Designing an antibody Fv against an exported protein of Halobacteriovorax marinus

The binder covers a strand of the target where leucines alternate with charged residues, along with nearby loops and an aromatic patch at the end of a helix.

Target: MKTSLILLLLSFNTFAGKYVPVSEVPKNVNATIQNYFPESKIQAAELEKKFGANVYELKVKYKDILLEIEVNENGKLRDLELER

Starting design: VH: QVQLVQSGAEVKKPGSSVKVSCKASGGTIRNSDISWVRQAPGQGLEWMGWILTINRATNYAQKFQGRVIITADESSNTAYMELNSLKSEDTAVYYCAKKDLLRKKTSSRPRKEIFEIWGQGTMVTVSS VL: DIVLTQTPLSLPVSLGDQASISCRSSQSLLDGDYVSYFHWYLQKPGQSPKLLIYKTSNRASGVPDRFSGSGSGTDFTLKISRVEAEDLGVYFCSQEEVLETTTFGAGTKLELK

Co-folded model of the target and the binder:
């Protein structure tokens, strides 16, 4: 188990982020995820503001791999990491 | 320490193809973003494309679209870059660069220490 | 296509000088499109490039604190507070669009007067 996931959740005041329901992730952001990782599922989403833009921080299940992906509200990727 | 060891220098004729290998030692190409970058003699760096080894997705610079093929073989721990229809202006040193995507254990805001390593380069000379 | 313009292309210095290298992007990072990241690389003579600064201002492992990066909008700067002999070489700026494209500047050669 990765301690970074636990610390991320416990450190809300350092990220200014807020959990949002997966159903509220915009269609274009979902489309970006499916374009790169077909048949993946977004398991959790946080919304935060970076450099004047809204950014979605997503936990994405792709096969047996858990991905951490940041996507701007305009649908462009910002960051990609893997967790196992 | 992880190292990237590239195949040896090649001399090629115009119209032919080259395939450069990039083998990881002391580590794995799994869970990596592997880019290919070239540098013509006395010139700057030119990004050619990447491969994401977890799903083998690729993206190529527009300039090389249709001429470049980037692949990875996890069983041999090796990435490859093939450049077709060679011209004299393709004479360059070709580098592979690997970025590890596995998340590091950290308690701070996801400051990802970027581990990016480069191969030694492969000189490809295209001449008649 | 993004174009990165580095200035100067050649920067003659004496050891101990401050040095400043500029890179200007043809597309702004500030207009809500922060999917792009800005990096600096150093290529010493006869060597492969090495990551120096990532995401505008973060020093890569082993990079001395005399190196600093900053940037806003389309303008990005690498500074060296006191140039040492090991700092000589060619500096490249880079703009990375994650899982898309990467662009390099033409390079700035830091060399002795």
């Amino acid at each position: 188990m990765k301690t970074s996931l636990i610390l991320l959740l416990l450190s809300f005041n350092t990220f200014a982020g807020k959990y949002v329901p997966v159903s509220e992730v915009p269609k274009n952001v979902n489309a970006t995820i499916q374009n790169y990782f077909p048949e993946s599922k977004i398991q959790a989403a946080e919304l935060e503001k970076k450099f004047g833009a809204n950014v979605y921080e997503l936990k994405v299940k792709y096969k047996d791999i858990l991905l951490e992906i940041e996507v701007n509200e305009n649908g462009k990727l910002r960051d990609l990491e893997l967790e196992r | 320490q992880v190292q990237l060891v590239q195949s040896g220098a090649e001399v090629k004729k115009p119209g032919s193809s080259v395939k450069v290998s990039c083998k990881a030692s002391g580590g794995t190409i799994r869970n990596s973003d592997i880019s290919w970058v070239r540098q013509a003699p006395g010139q700057g760096l030119e990004w050619m494309g990447w491969i994401l080894t977890i799903n083998r997705a690729t993206n190529y610079a527009q300039k090389f679209q249709g001429r470049v093929i980037i692949t990875a073989d996890e069983s041999s721990n090796t990435a490859y870059m093939e450049l077709n229809s060679l011209k004299s202006e393709d004479t360059a040193v070709y580098y592979c660069a690997k970025k590890d995507l596995l998340r590091k254990k950290t308690s701070s805001r996801p400051r990802k220490e970027i581990f990016e390593i480069w191969g030694q380069g492969t000189m490809v000379t295209v001449s008649s | 296509d993004i174009v990165l313009t580095q200035t100067p292309l050649s920067l003659p210095v004496s050891l101990g000088d401050q040095a400043s290298i500029s890179c200007r992007s043809s597309q702004s990072l500030l207009d809500g499109d922060y999917v792009s990241y800005f990096h600096w690389y150093l290529q010493k003579p006869g060597q492969s490039p090495k990551l120096l600064i990532y995401k505008t201002s973060n020093r890569a492992s082993g990079v001395p604190d005399r190196f600093s990066g900053s940037g806003s909008g389309t303008d990005f700067t690498l500074k060296i507070s006191r140039v040492e002999a090991e700092d000589l070489g060619v500096y490249f700026c880079s703009q990375e669009e994650v899982l898309e494209t990467t662009t390099f500047g033409a390079g700035t050669k830091l060399e002795l007067k």

Numbering is sequential along each chain. Binder residues are labelled heavy or light, and all others belong to the target. All structures and changes in binding are computed predictions, unconfirmed by measurement. Each mutant is compared with the parent, the best design so far.

We begin with serine in place of heavy Leu52, tryptophan in place of light Tyr34, phenylalanine in place of light Val98 and glutamate in place of light Leu99. Heavy Leu52 touches Phe37 and Leu80, light Val98 spans Leu77 to Asp79, light Leu99 meets Tyr36, Leu77 and Leu80, and light Tyr34 has no lasting contact. The result is a large predicted loss, and the mutant cannot be placed reliably. Polar groups on a hydrophobic patch are a plausible cause, though no replacement is isolated.

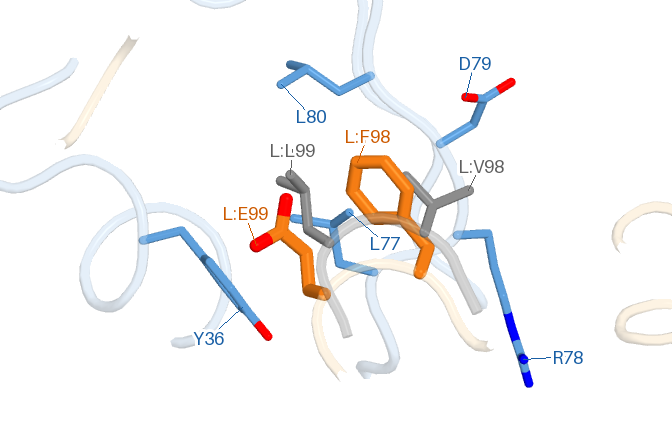
Light Val98 to phenylalanine and light Leu99 to glutamate by target Tyr36 and Leu77 to Leu80, with old side chains gray, new ones orange and the target blue. Here and below, any dashes link polar atoms that lie close in one sampled model; some don't hold up in repeat predictions, and the text doesn't count them.

Now take isoleucine in place of heavy Thr106, which is clear of the target, and alanine in place of light Val98, which lies along Leu77 to Asp79. The pair is predicted to be harmless but no better. The isoleucine stays clear and the alanine reaches only Arg78, so the valine's wider contact seems dispensable.

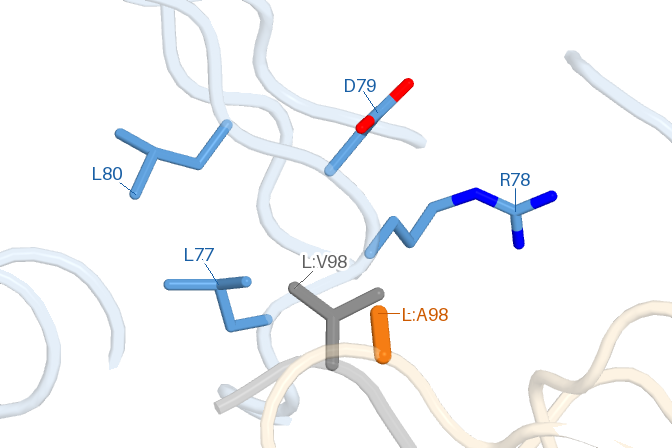
Light Val98 to alanine, with target Leu77 to Leu80.

Light Val35 rests against Asn72, Lys76 and Arg78. With aspartate in its place, predicted binding is essentially unchanged. The binder shifts, and the aspartate merely grazes Lys50, Phe51 and Arg78. Nearby positive charges do not guarantee a salt bridge.

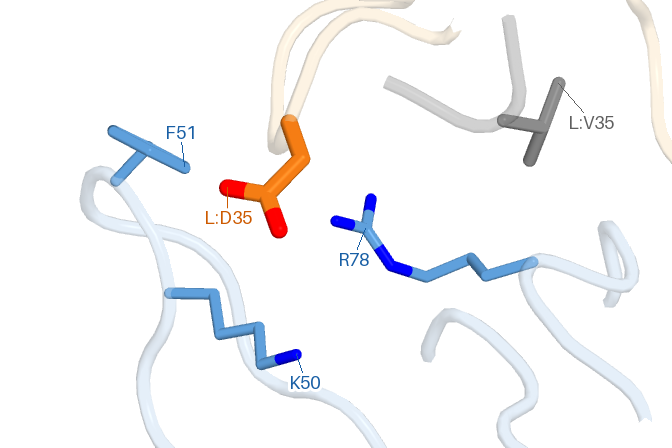
Light Val35 to aspartate near target Lys50, Phe51 and Arg78, with the old binder overlaid on the new pose.

Consider valine in place of heavy Arg103, which forms salt bridges with Glu68 and Glu81 and a backbone hydrogen bond with Leu82. This is a predicted gain, and the mutant becomes the parent. Valine gives up the salt bridges but keeps the backbone bond and contact with Glu81. The contacts alone do not explain the gain; perhaps valine's preference for extended backbone suits pairing with the target strand.

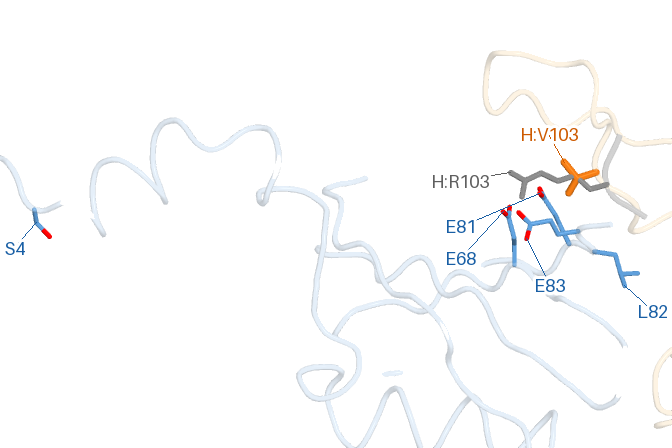
Heavy Arg103 to valine, with target Glu68, Glu81, Leu82 and Glu83.

The next mutant has aspartate in place of light Tyr37, which hydrogen-bonds to the Arg78 backbone, and tyrosine in place of light Glu97, which pairs with Lys76. Together they are predicted to be harmful. Neither new residue holds a contact, the binder moves, and light Lys55 loses its salt bridge to Asp79. Either replacement could be responsible.

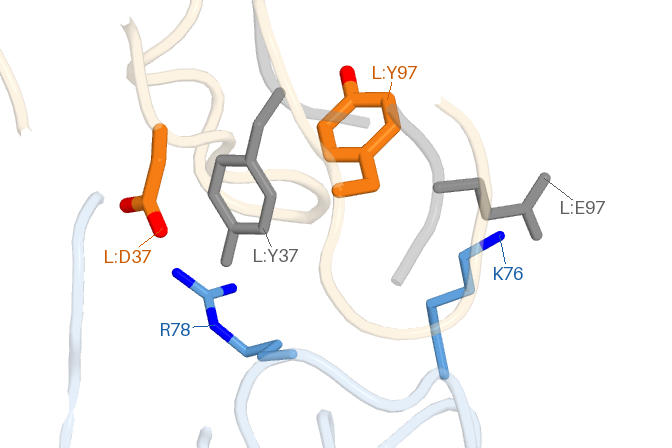
Light Glu97 to tyrosine and light Tyr37 to aspartate, with target Lys76 and Arg78.

Heavy Leu52 sits against Phe37 and Leu80, and here tryptophan takes its place. A predicted loss follows. The ring touches the same residues, but the binder shifts and heavy Leu101 and heavy Val103 lose their backbone bonds to Leu82. The extra bulk probably pries that pairing apart.

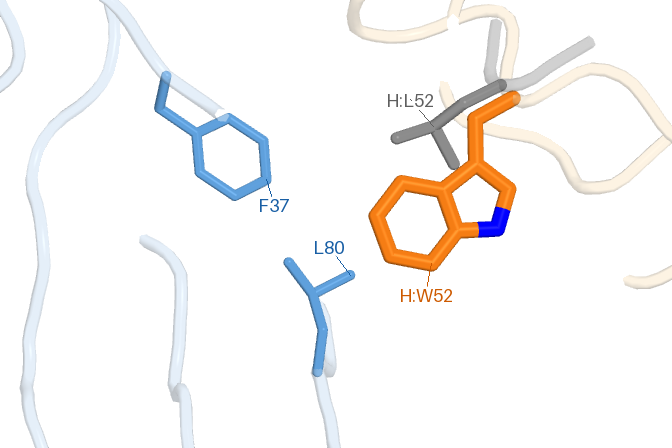
Heavy Leu52 to tryptophan, with target Phe37 and Leu80.

Aspartate in place of heavy Val103, which touches Glu81 and bonds to the Leu82 backbone, is predicted to be harmful. It finds a salt bridge with Arg84, but both it and heavy Leu101 lose their bonds to Leu82. Backbone pairing appears to be worth more here than a charge pair.

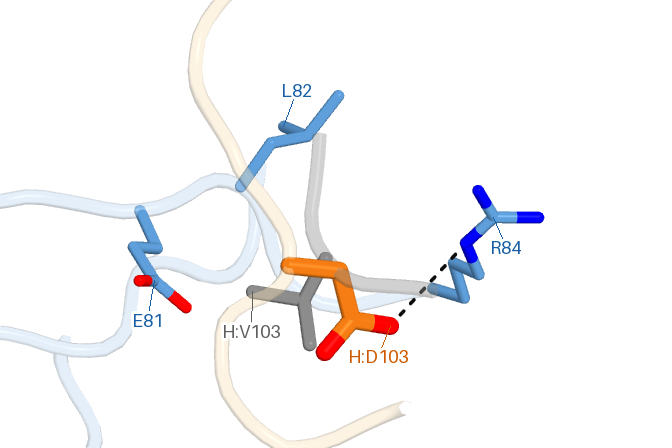
Heavy Val103 to aspartate, with target Glu81, Leu82 and Arg84.

Next come arginine in place of heavy Lys105, asparagine in place of light Asp33, phenylalanine in place of light Tyr37 and aspartate in place of light Glu97. The old residues respectively brush Arg84, hydrogen-bond to Asn74, bond to the Arg78 backbone and pair with Lys76. The set is predicted to be neutral. The arginine pairs with Glu83, the phenylalanine leans on Asp79, and the links to Asn74 and Lys76 survive. Similar chemistry seems to do similar work.

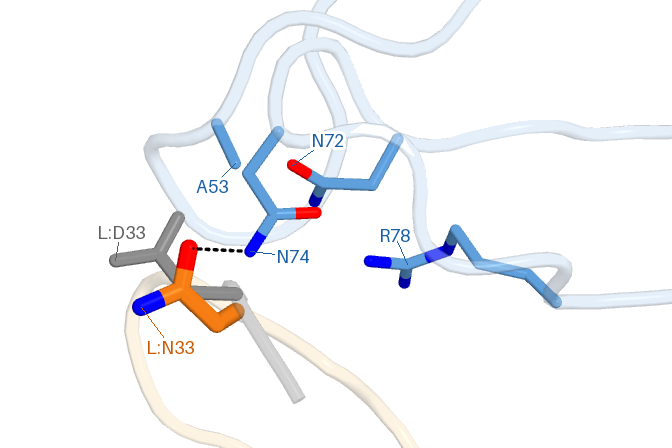
Light Asp33 to asparagine, with target Ala53, Asn72, Asn74 and Arg78.

Light Gly32 makes a backbone bond to Asn72, and light Tyr37 bonds to the Arg78 backbone. Phenylalanine in place of the glycine, with threonine in place of the tyrosine, gives a predicted loss. The phenylalanine keeps the bond and lies against Ala53 and Asn72, but the threonine loses touch, and light Lys55 again parts from Asp79. A ring at light 37 may support this region, although that position is never changed alone.

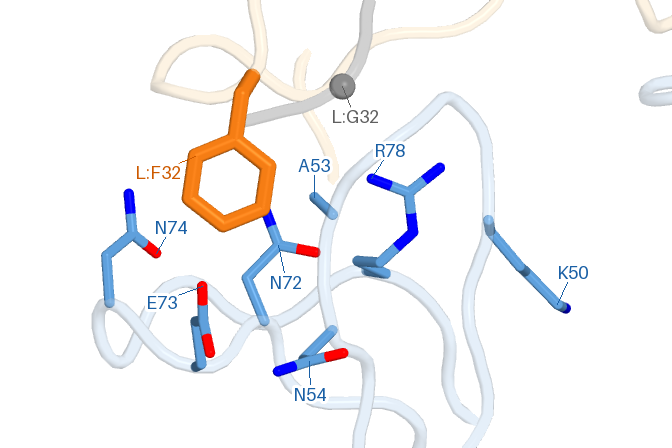
Light Gly32 to phenylalanine, with target residues including Ala53, Asn72 and Asn74.

Serine in place of light Asp31, which only skims Phe51, is predicted to be harmless, with no benefit. The serine has no lasting contact, and light Tyr37 loses its bond to Arg78, suggesting that this bond is not essential.

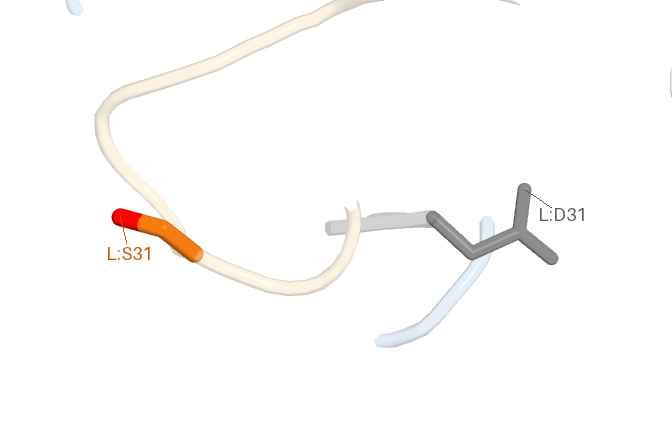
Light Asp31 to serine, with the old binder overlaid on the new pose and no target residue near enough to draw.

Another mutant carries isoleucine in place of both heavy Leu52 and light Leu99, arginine in place of heavy Ile54, and phenylalanine in place of light Tyr34. The leucines cover Tyr36, Phe37, Leu77 and Leu80, heavy Ile54 meets Tyr62 and Leu82, and light Tyr34 brushes Lys76. The predicted loss is large, and no dependable binding arrangement emerges. A charge among hydrophobic residues or altered branching could be the cause, but the effects cannot be separated.

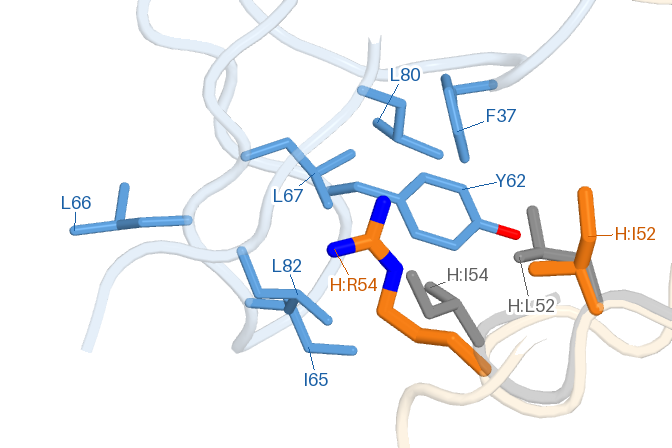
Heavy Ile54 to arginine and heavy Leu52 to isoleucine, overlaid on the parent's pose, near target Phe37, Tyr62, Leu80 and Leu82.

Now put aspartate in place of both heavy Asn31 and heavy Lys112, threonine in place of heavy Phe115, and proline in place of light Val35. The asparagine touches Leu82, the lysine pairs with Asp79, the phenylalanine has no steady partner, and the valine meets Lys76 and Arg78. Predicted binding stays level. In a shifted pose, heavy Asp31 pairs with Arg84, heavy Asp112 loses contact, and the proline meets Phe51. Gains and losses may cancel.

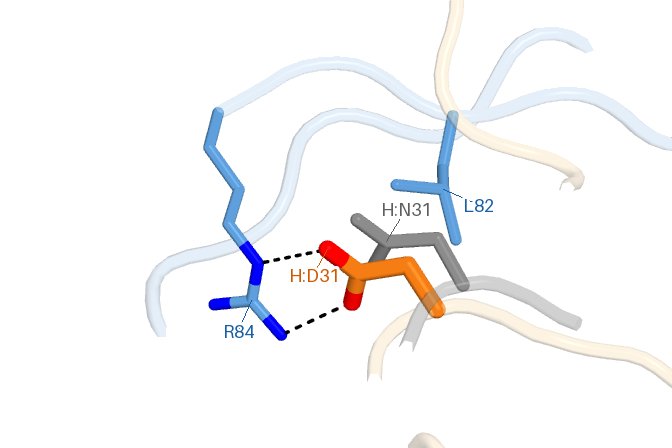
Heavy Asn31 to aspartate near target Leu82 and Arg84, with the old binder overlaid on the new pose.

Aspartate in place of heavy Asn31 returns, with arginine in place of heavy Leu102, glutamate in place of light Asp31 and phenylalanine in place of light Val98. In this parent the asparagine touches Leu82, the leucine Leu82 and Arg84, and the valine Leu77, while the aspartate skims Phe51. The combination is predicted to be helpful and becomes the parent. Heavy Asp31 pairs with Arg84, and heavy Arg102 pairs with Asp79 and bonds to the Leu82 backbone. Light Glu31 reaches Phe51, and light Phe98 covers Leu77 to Leu80. Matched charges and broader packing may both contribute, but heavy Asp31 and light Phe98 each appeared earlier without a gain, so credit stays with the set.

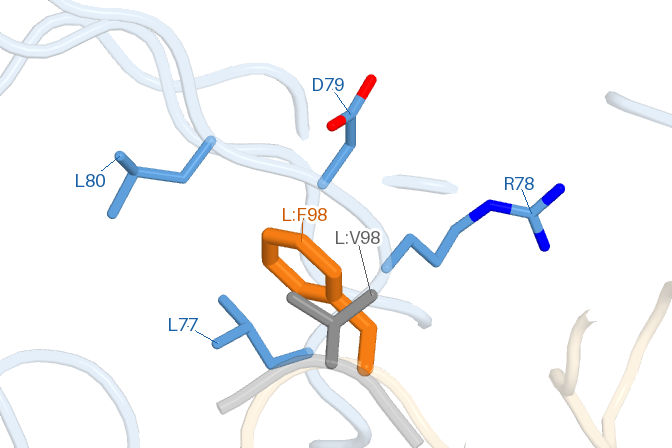
Light Val98 to phenylalanine, with target Leu77 to Leu80.

Heavy Asn55 bonds to the Tyr36 backbone and touches Phe37 and Tyr62, while light Val35 rests on Arg78. Serine in place of the asparagine and lysine in place of the valine bring a predicted gain, and both are carried forward. They keep the same partners, and heavy Ala57 now reaches Tyr36. The smaller serine may let its loop settle closer, but the contacts do not clearly explain the result.

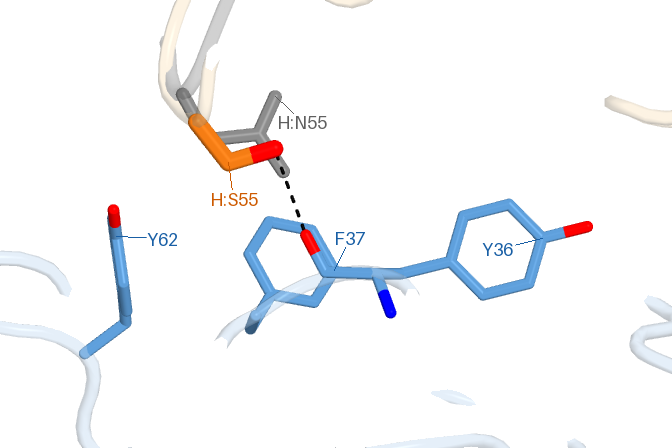
Heavy Asn55 to serine, with target Tyr36, Phe37 and Tyr62.

Then try glutamate in place of heavy Asp31, glycine in place of heavy Val103, glutamine in place of light Glu31 and asparagine in place of light Phe98. The old acids pair with Arg84 and Arg78 respectively, the valine touches Leu82 and Arg84, and the ring covers Leu77 to Leu80. This mutant is a predicted loss. The binder shifts, keeping the Arg84 salt bridge but losing the one to Arg78. The glycine hardly reaches Leu82, and the asparagine turns to Asn72 and Lys76. Lost packing and charge pairing may share the blame.

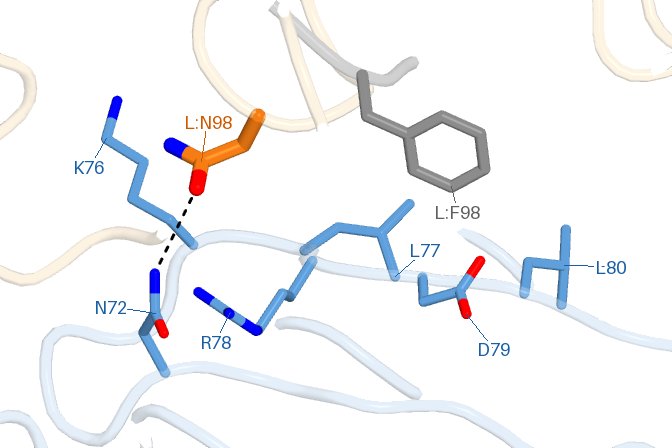
Light Phe98 to asparagine, with target Asn72 and Lys76 to Leu80.

Isoleucine in place of light Thr102, which has no steady target contact, is predicted to make no difference. The isoleucine also stays out of the interface, and the parent is retained.

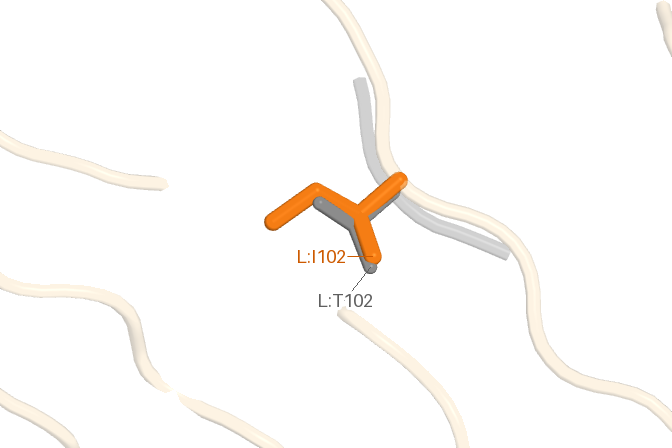
Light Thr102 to isoleucine, with no target residue near enough to draw.

The best design carries heavy Asp31, Ser55, Arg102 and Val103, and light Glu31, Lys35 and Phe98. It shows a large predicted gain over the start, with a confidently modelled interface.

Final design: VH: QVQLVQSGAEVKKPGSSVKVSCKASGGTIRDSDISWVRQAPGQGLEWMGWILTISRATNYAQKFQGRVIITADESSNTAYMELNSLKSEDTAVYYCAKKDLRVKKTSSRPRKEIFEIWGQGTMVTVSS VL: DIVLTQTPLSLPVSLGDQASISCRSSQSLLEGDYKSYFHWYLQKPGQSPKLLIYKTSNRASGVPDRFSGSGSGTDFTLKISRVEAEDLGVYFCSQEEFLETTTFGAGTKLELK

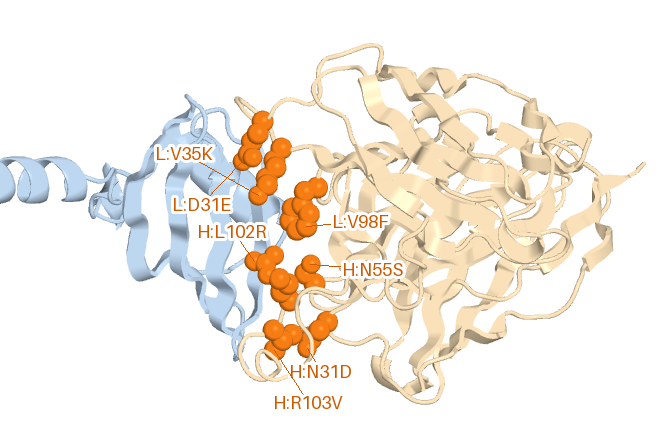
The final complex, with the target pale blue, the binder pale orange and side chains changed from the start as orange spheres.

The predictions favor hydrophobic cover for Tyr36, Phe37, Leu77, Leu80 and Leu82, supplied by leucine at heavy 52, heavy 101 and light 99, isoleucine at heavy 54 and, in the best design, phenylalanine at light 98. They favor backbone pairing between the third heavy-chain loop and Leu82, with valine at heavy 103, and a small hydrogen-bonding residue at heavy 55 facing the Tyr36 backbone.

Around this core, the favored design matches charges: heavy Arg102 and heavy Lys104 face Asp79, Glu81 and Glu68, while heavy Asp31, light Glu31 and light Glu97 face Arg84, Arg78 and Lys76. Most of these preferences come from combined replacements and remain tentative. The clearest things to avoid are tryptophan's bulk at heavy 52 and aspartate at heavy 103. Less certainly, the predictions argue against charges on the hydrophobic patch and against losing the ring at light 37.